Designing a minibinder for a CobW-like protein

The binder covers a stretch of β-strands and an adjoining loop on the cobalamin synthesis protein CobW-like protein of Paraburkholderia silvatlantica. This surface mixes nonpolar side chains with arginines and lysines. The structures and binding outcomes here are all computed predictions, with no measured affinities behind them.

Target sequence: MTHTHDDDVMSFVYRNTTPLDQEKLDAFFGTIVSIYGASMLRYKGVLNIAGLDRRLVFHGVHMIFGADFGKAWSPNDIRETRIVFIGKQLPADIIKAGLDGCA

The first working design, an 88-residue minibinder: DGKLYEVLAVARYNEKKNKVIIEFAIFDEDFNLIAAGKVVIDLDTGDVEITTIDEDEELVQKVGKVVAEKMKKADDYNIPFSFYVIVQ

1. The binder's Phe27, on its second strand, rests against target Lys44. Does Phe27→Ile help or hurt? Prediction: It hurts. The variant cannot be placed reliably on the target. A branched side chain may be a poor substitute for a flat ring lying along the lysine's hydrocarbon stem.

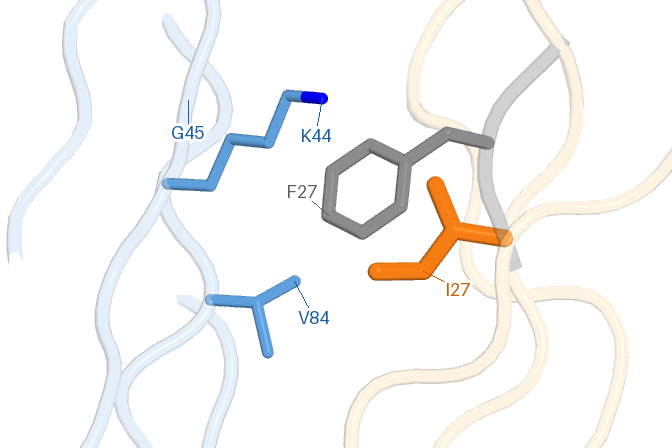
Phe27→Ile near target Lys44, Gly45 and Val84, with the old side chain gray, the new one orange and target residues blue. The close-ups each come from a single predicted structure, whose polar contacts are dashed; the text goes by what most predictions agree on, which may be fewer bonds.

2. What happens to affinity when Phe27→Gln puts a polar amide in place of the ring beside target Lys44? Prediction: Affinity falls. No dependable binding arrangement emerges. Glutamine can form hydrogen bonds, but that apparently does not make up for the ring's broad surface.

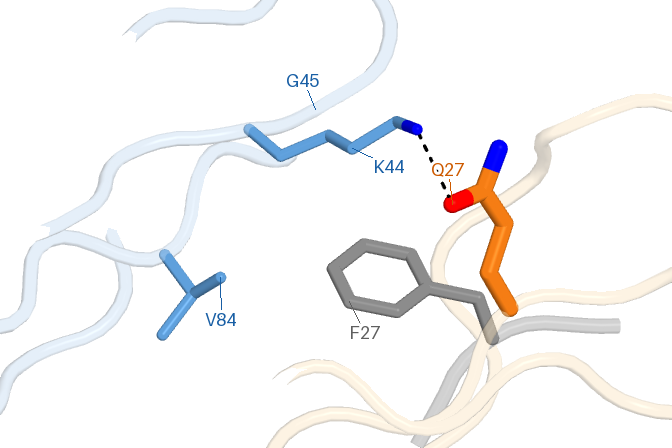
Phe27→Gln, with target Lys44, Gly45 and Val84.

3. The binder's Ile21, also on the second strand, has no consistent contact with the target. Would one anticipate the Ile21→Ser variant to bind less well than the working design? Prediction: Yes, weaker binding is anticipated. The variant's placement becomes uncertain. Direct contacts do not explain this, though isoleucine favors strands and may support the binder's fold.

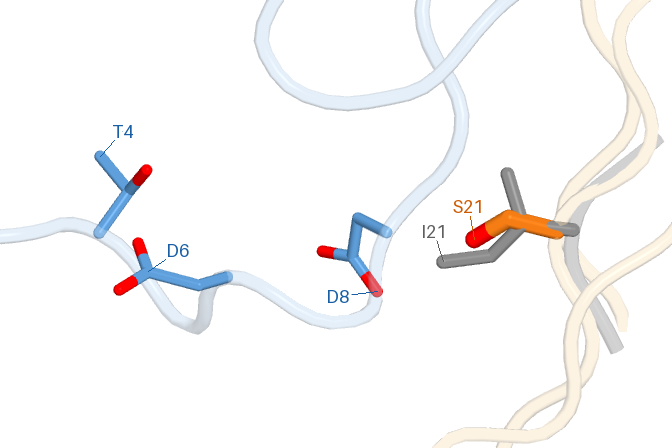
Ile21→Ser, with target Thr4, Asp6 and Asp8.

4. On the binder's first strand, Glu6 forms a salt bridge with target Lys44. Does Glu6→Gln help or hurt? Prediction: It hurts. The modelled complex is no longer reliable. Glutamine keeps nearly the same shape without the charge, which suggests that the attraction to Lys44 matters.

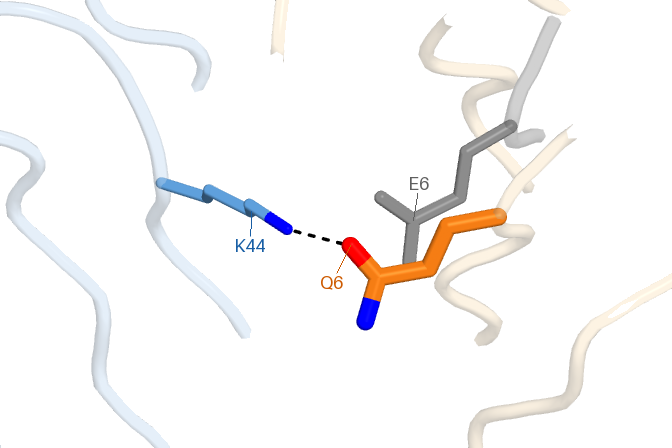
Glu6→Gln, with target Lys44.

5. What happens to affinity when Phe27→Leu swaps the ring against target Lys44 for a nonpolar chain with its branch further out than isoleucine's? Prediction: Affinity falls. Again the binder has no clear placement. With both leucine and isoleucine falling short, nonpolar character alone seems insufficient here.

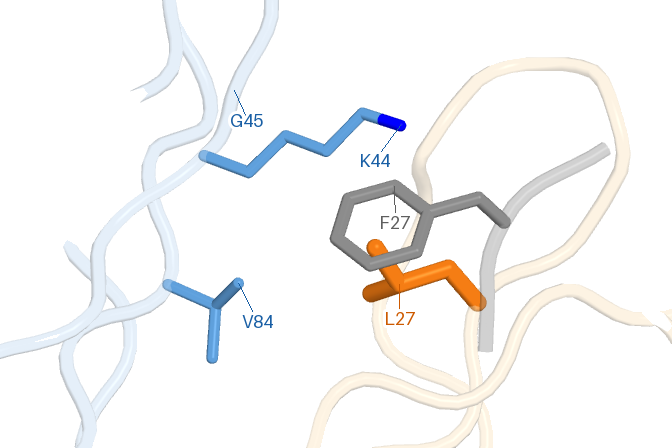
Phe27→Leu, with target Lys44, Gly45 and Val84.

6. Phe27→Glu exchanges the same ring for an acid near target Lys44. Would one anticipate this variant to bind less well than the working design? Prediction: Yes, weaker binding is anticipated. No trustworthy complex forms, despite the opposite charges. All the replacements tried here remove the ring, so its size or flatness is probably what counts, and Phe27 stays.

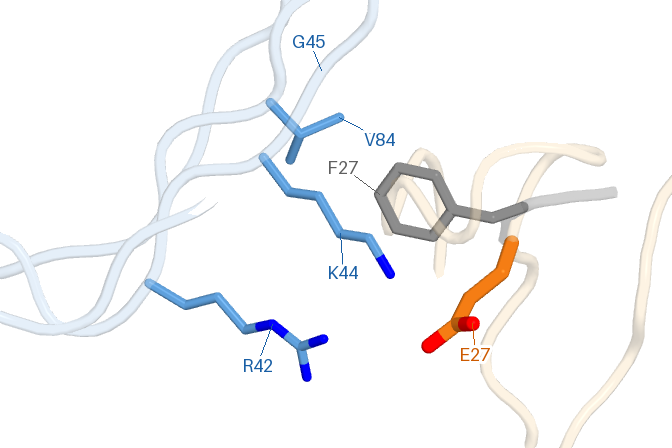
Phe27→Glu, with target Arg42, Lys44, Gly45 and Val84.

7. The binder's Glu23, on the second strand, lies against target Val9, Met10, Ser11 and Ile86 and hydrogen-bonds to Ser11. Does Glu23→Met help or hurt? Prediction: It helps greatly. Methionine keeps the same neighbors without the hydrogen bond, and a flexible, uncharged chain probably suits this largely nonpolar patch better than an acid that must shed water. Target Asp8 also gains a hydrogen bond and close contact with binder Asn14, and a salt bridge with binder Lys17. Binder Glu55 loses its salt bridge to target Arg82, and binder Pro80 leaves target Arg42. Met23 joins the working design.

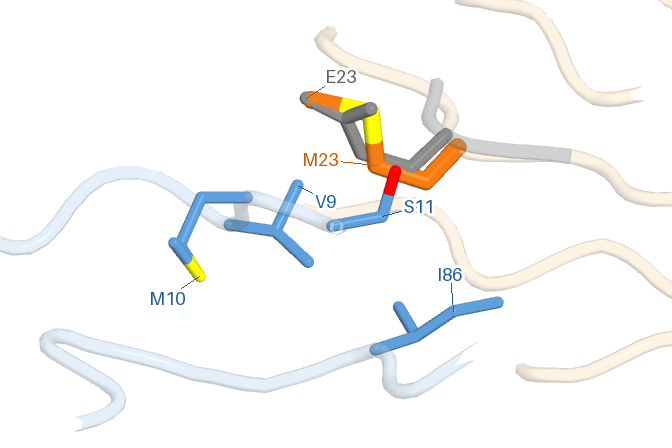
Glu23→Met, with target Val9, Met10, Ser11 and Ile86.

8. Phe31, in a binder loop, leans on target Val57. What happens to affinity when Phe31→Asp is introduced? Prediction: Affinity rises. Aspartate still touches Val57 and also meets target Lys44, forming a salt bridge that likely explains the gain. Binder Leu8 now reaches Lys44 too, while binder Val10 loses contact with target Arg42. Asp31 is carried forward alongside Met23.

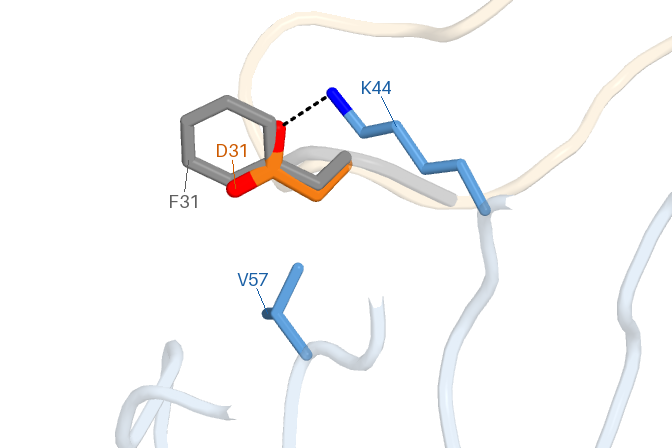
Phe31→Asp, with target Lys44 and Val57.

9. The binder's Leu8, on the first strand, touches target Arg42 and Lys44. Would one anticipate the Leu8→Val variant to bind less well than the working design? Prediction: No, comparable binding is anticipated. The shorter valine keeps Arg42 but loses Lys44, so that extra contact seems to add little. Without a clear gain, Leu8 stays.

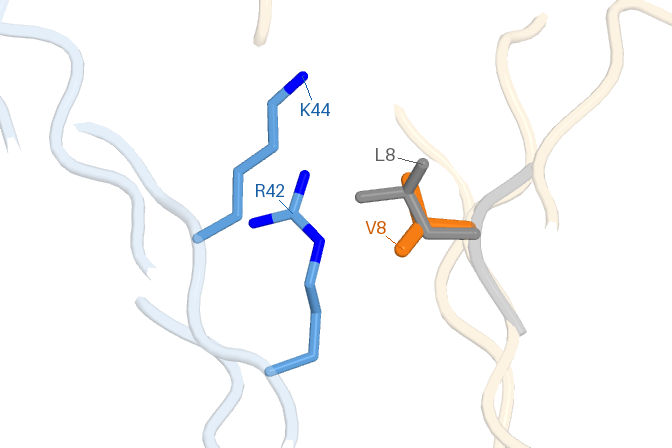
Leu8→Val, with target Arg42 and Lys44.

10. The binder's Glu6 still pairs with target Lys44. Does reversing its charge with Glu6→Arg help or hurt? Prediction: It hurts badly. The salt bridge gives way to positive charges close together. Binder Leu8 loses Lys44 and binder Leu33 loses target Ile83, although binder Val10 regains target Arg42. Together with the glutamine variant, this points to a need for negative charge at position 6.

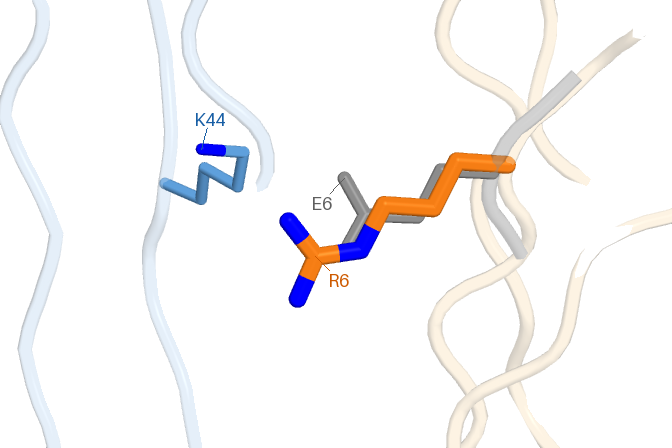
Glu6→Arg, with target Lys44.

11. The binder's Ile34, on the third strand, only grazes target Arg82. What happens to affinity when Ile34→Gln is introduced? Prediction: Affinity holds about steady. Gln34 makes a backbone hydrogen bond to Arg82, while neighboring Leu33 loses contact with target Ile83. These shifts may offset each other, or both may be minor. The working design keeps Ile34.

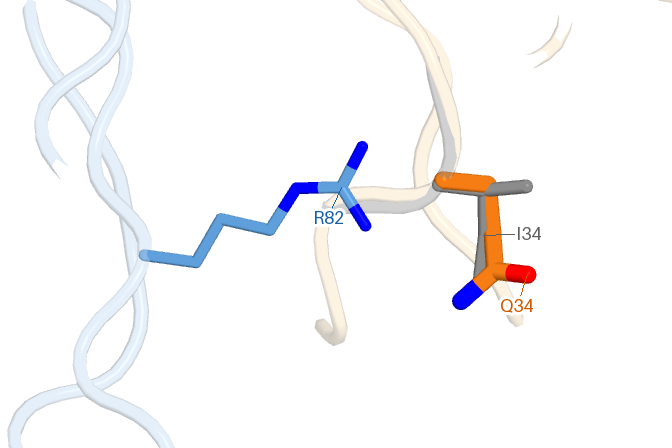
Ile34→Gln, with target Arg82.

12. On the binder's fourth strand, Asp54 touches target Val13 and forms a salt bridge with target Arg15. Would one anticipate the Asp54→Arg variant to bind less well than the working design? Prediction: Yes, much weaker binding is anticipated. The binder cannot be positioned with any certainty. A long, positive side chain would forfeit the salt bridge and probably repel Arg15.

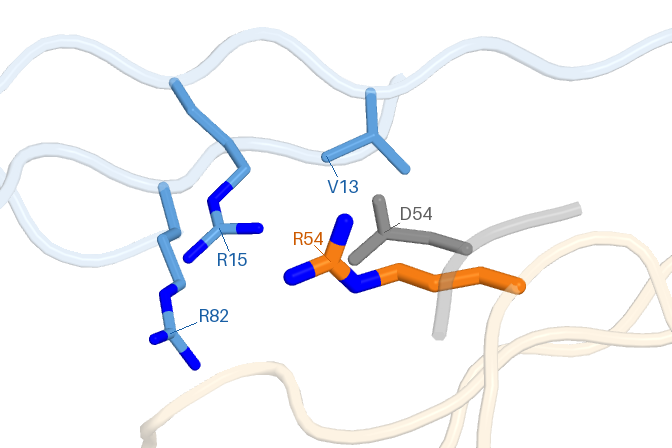
Asp54→Arg, with target Val13, Arg15 and Arg82.

13. The binder's neighboring Ile53 just brushes target Ser11. Does Ile53→Phe help or hurt? Prediction: It hurts badly. The ring makes similarly faint contact with Ser11, but binder Asn14 and Ile21 no longer nestle against target Asp8, and binder Lys17 loses its salt bridge there. The added bulk may shift that part of the interface, though the local contact does not show how.

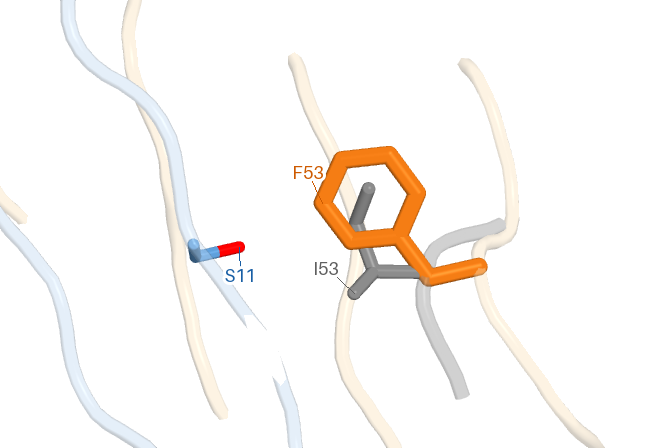
Ile53→Phe, with target Ser11.

14. Leu33, in a binder loop, sits among target Val13, Arg82, Ile83 and Val84, with a backbone hydrogen bond to Arg82. What happens to affinity when Leu33→Gln is introduced? Prediction: Affinity falls sharply. No convincing complex remains. A polar amide is probably a poor match for the nonpolar surface that leucine covers.

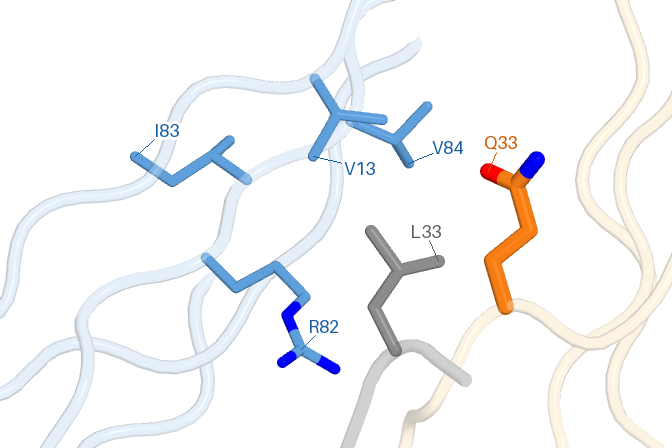
Leu33→Gln, with target Val13, Arg82, Ile83 and Val84.

15. The binder's Arg12, on the first strand, lies against target Val9 and Leu41. Would one anticipate the Arg12→Ile variant to bind less well than the working design? Prediction: Yes, far weaker binding is anticipated. Isoleucine keeps Val9 but trades Leu41 for target Lys88. The Lys17 salt bridge and the snug fit of Asn14 and Ile21, all from the binder to target Asp8, also disappear. Arginine's long reach may help hold this end of the interface in place.

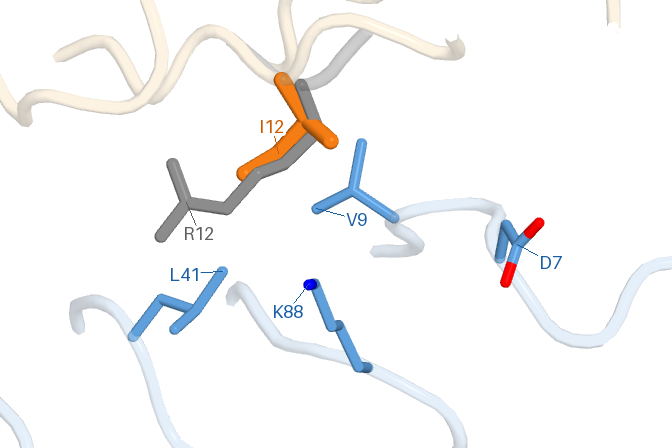
Arg12→Ile, with target Asp7, Val9, Leu41 and Lys88.

16. The binder's Ala36, on the third strand, makes only light contact with target Val13. Does Ala36→Gly help or hurt? Prediction: It hurts badly. Glycine has no persistent contact with the target. So small a loss hardly explains the drop, and glycine's flexibility may also loosen the strand.

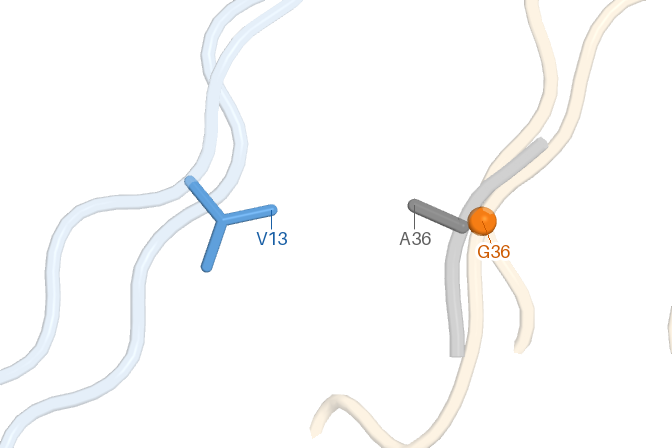
Ala36→Gly, with target Val13.

17. What happens to affinity when Leu33→Tyr places an aromatic ring where the binder's leucine meets target Val13, Arg82, Ile83 and Val84? Prediction: Affinity falls sharply. The variant finds no reliable position on the target. Tyrosine is bulkier and carries a hydroxyl group; taken with the glutamine result, this suggests that the site prefers a compact, wholly nonpolar side chain.

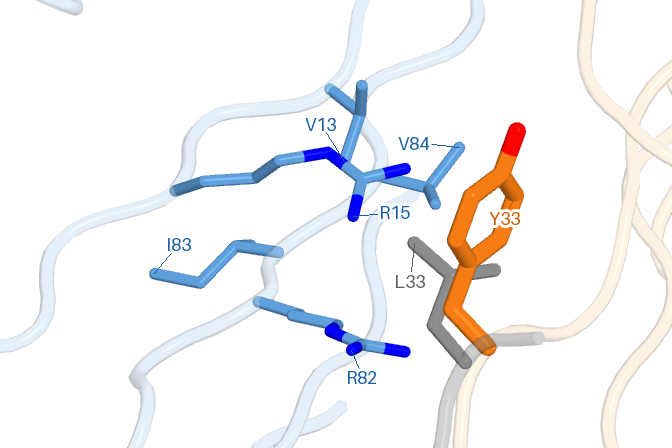
Leu33→Tyr, with target Val13, Arg15, Arg82, Ile83 and Val84.

The best design overall carries Glu23→Met and Phe31→Asp. It is predicted to bind far better than the starting design, and its interface is modelled with confidence.

Final sequence: DGKLYEVLAVARYNEKKNKVIIMFAIFDEDDNLIAAGKVVIDLDTGDVEITTIDEDEELVQKVGKVVAEKMKKADDYNIPFSFYVIVQ

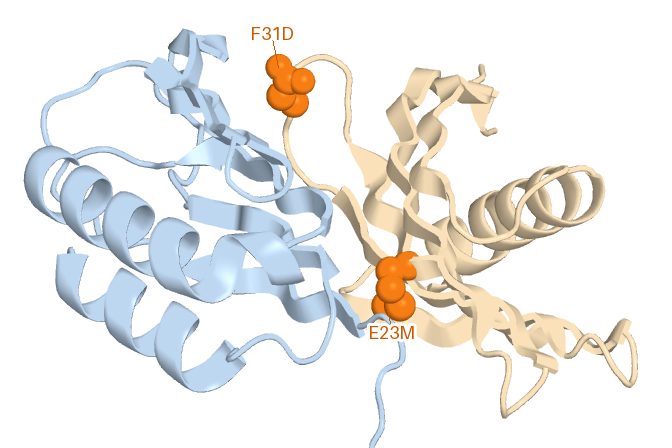
The whole final complex, with the target pale blue, the binder pale orange and the side chains changed by Glu23→Met and Phe31→Asp as orange spheres.

What does this target want from a binder? The predictions favor nonpolar side chains over its nonpolar patches: methionine at binder position 23 against target Val9, Met10 and Ile86, and leucine at 33 against target Val13, Ile83 and Val84. They favor acids facing its positive charges, with binder Glu6 and Asp31 at target Lys44 and binder Asp54 at target Arg15. They also favor the Phe27 ring against Lys44, and the long Arg12 side chain reaching target Val9 and Leu41. The binder's Asn14 and Lys17 engage target Asp8 in the best design, though neither is tested directly.

Binder positions 8 and 34 tolerate the replacements tried. The predictions argue against positive charge at 6 or 54, a neutral amide at 6, losing the ring at 27, and polar or bulky side chains at 33. They also favor keeping the binder's Ile21, Ala36 and Ile53, where replacements are costly even though those residues make little or no contact with the target when tested.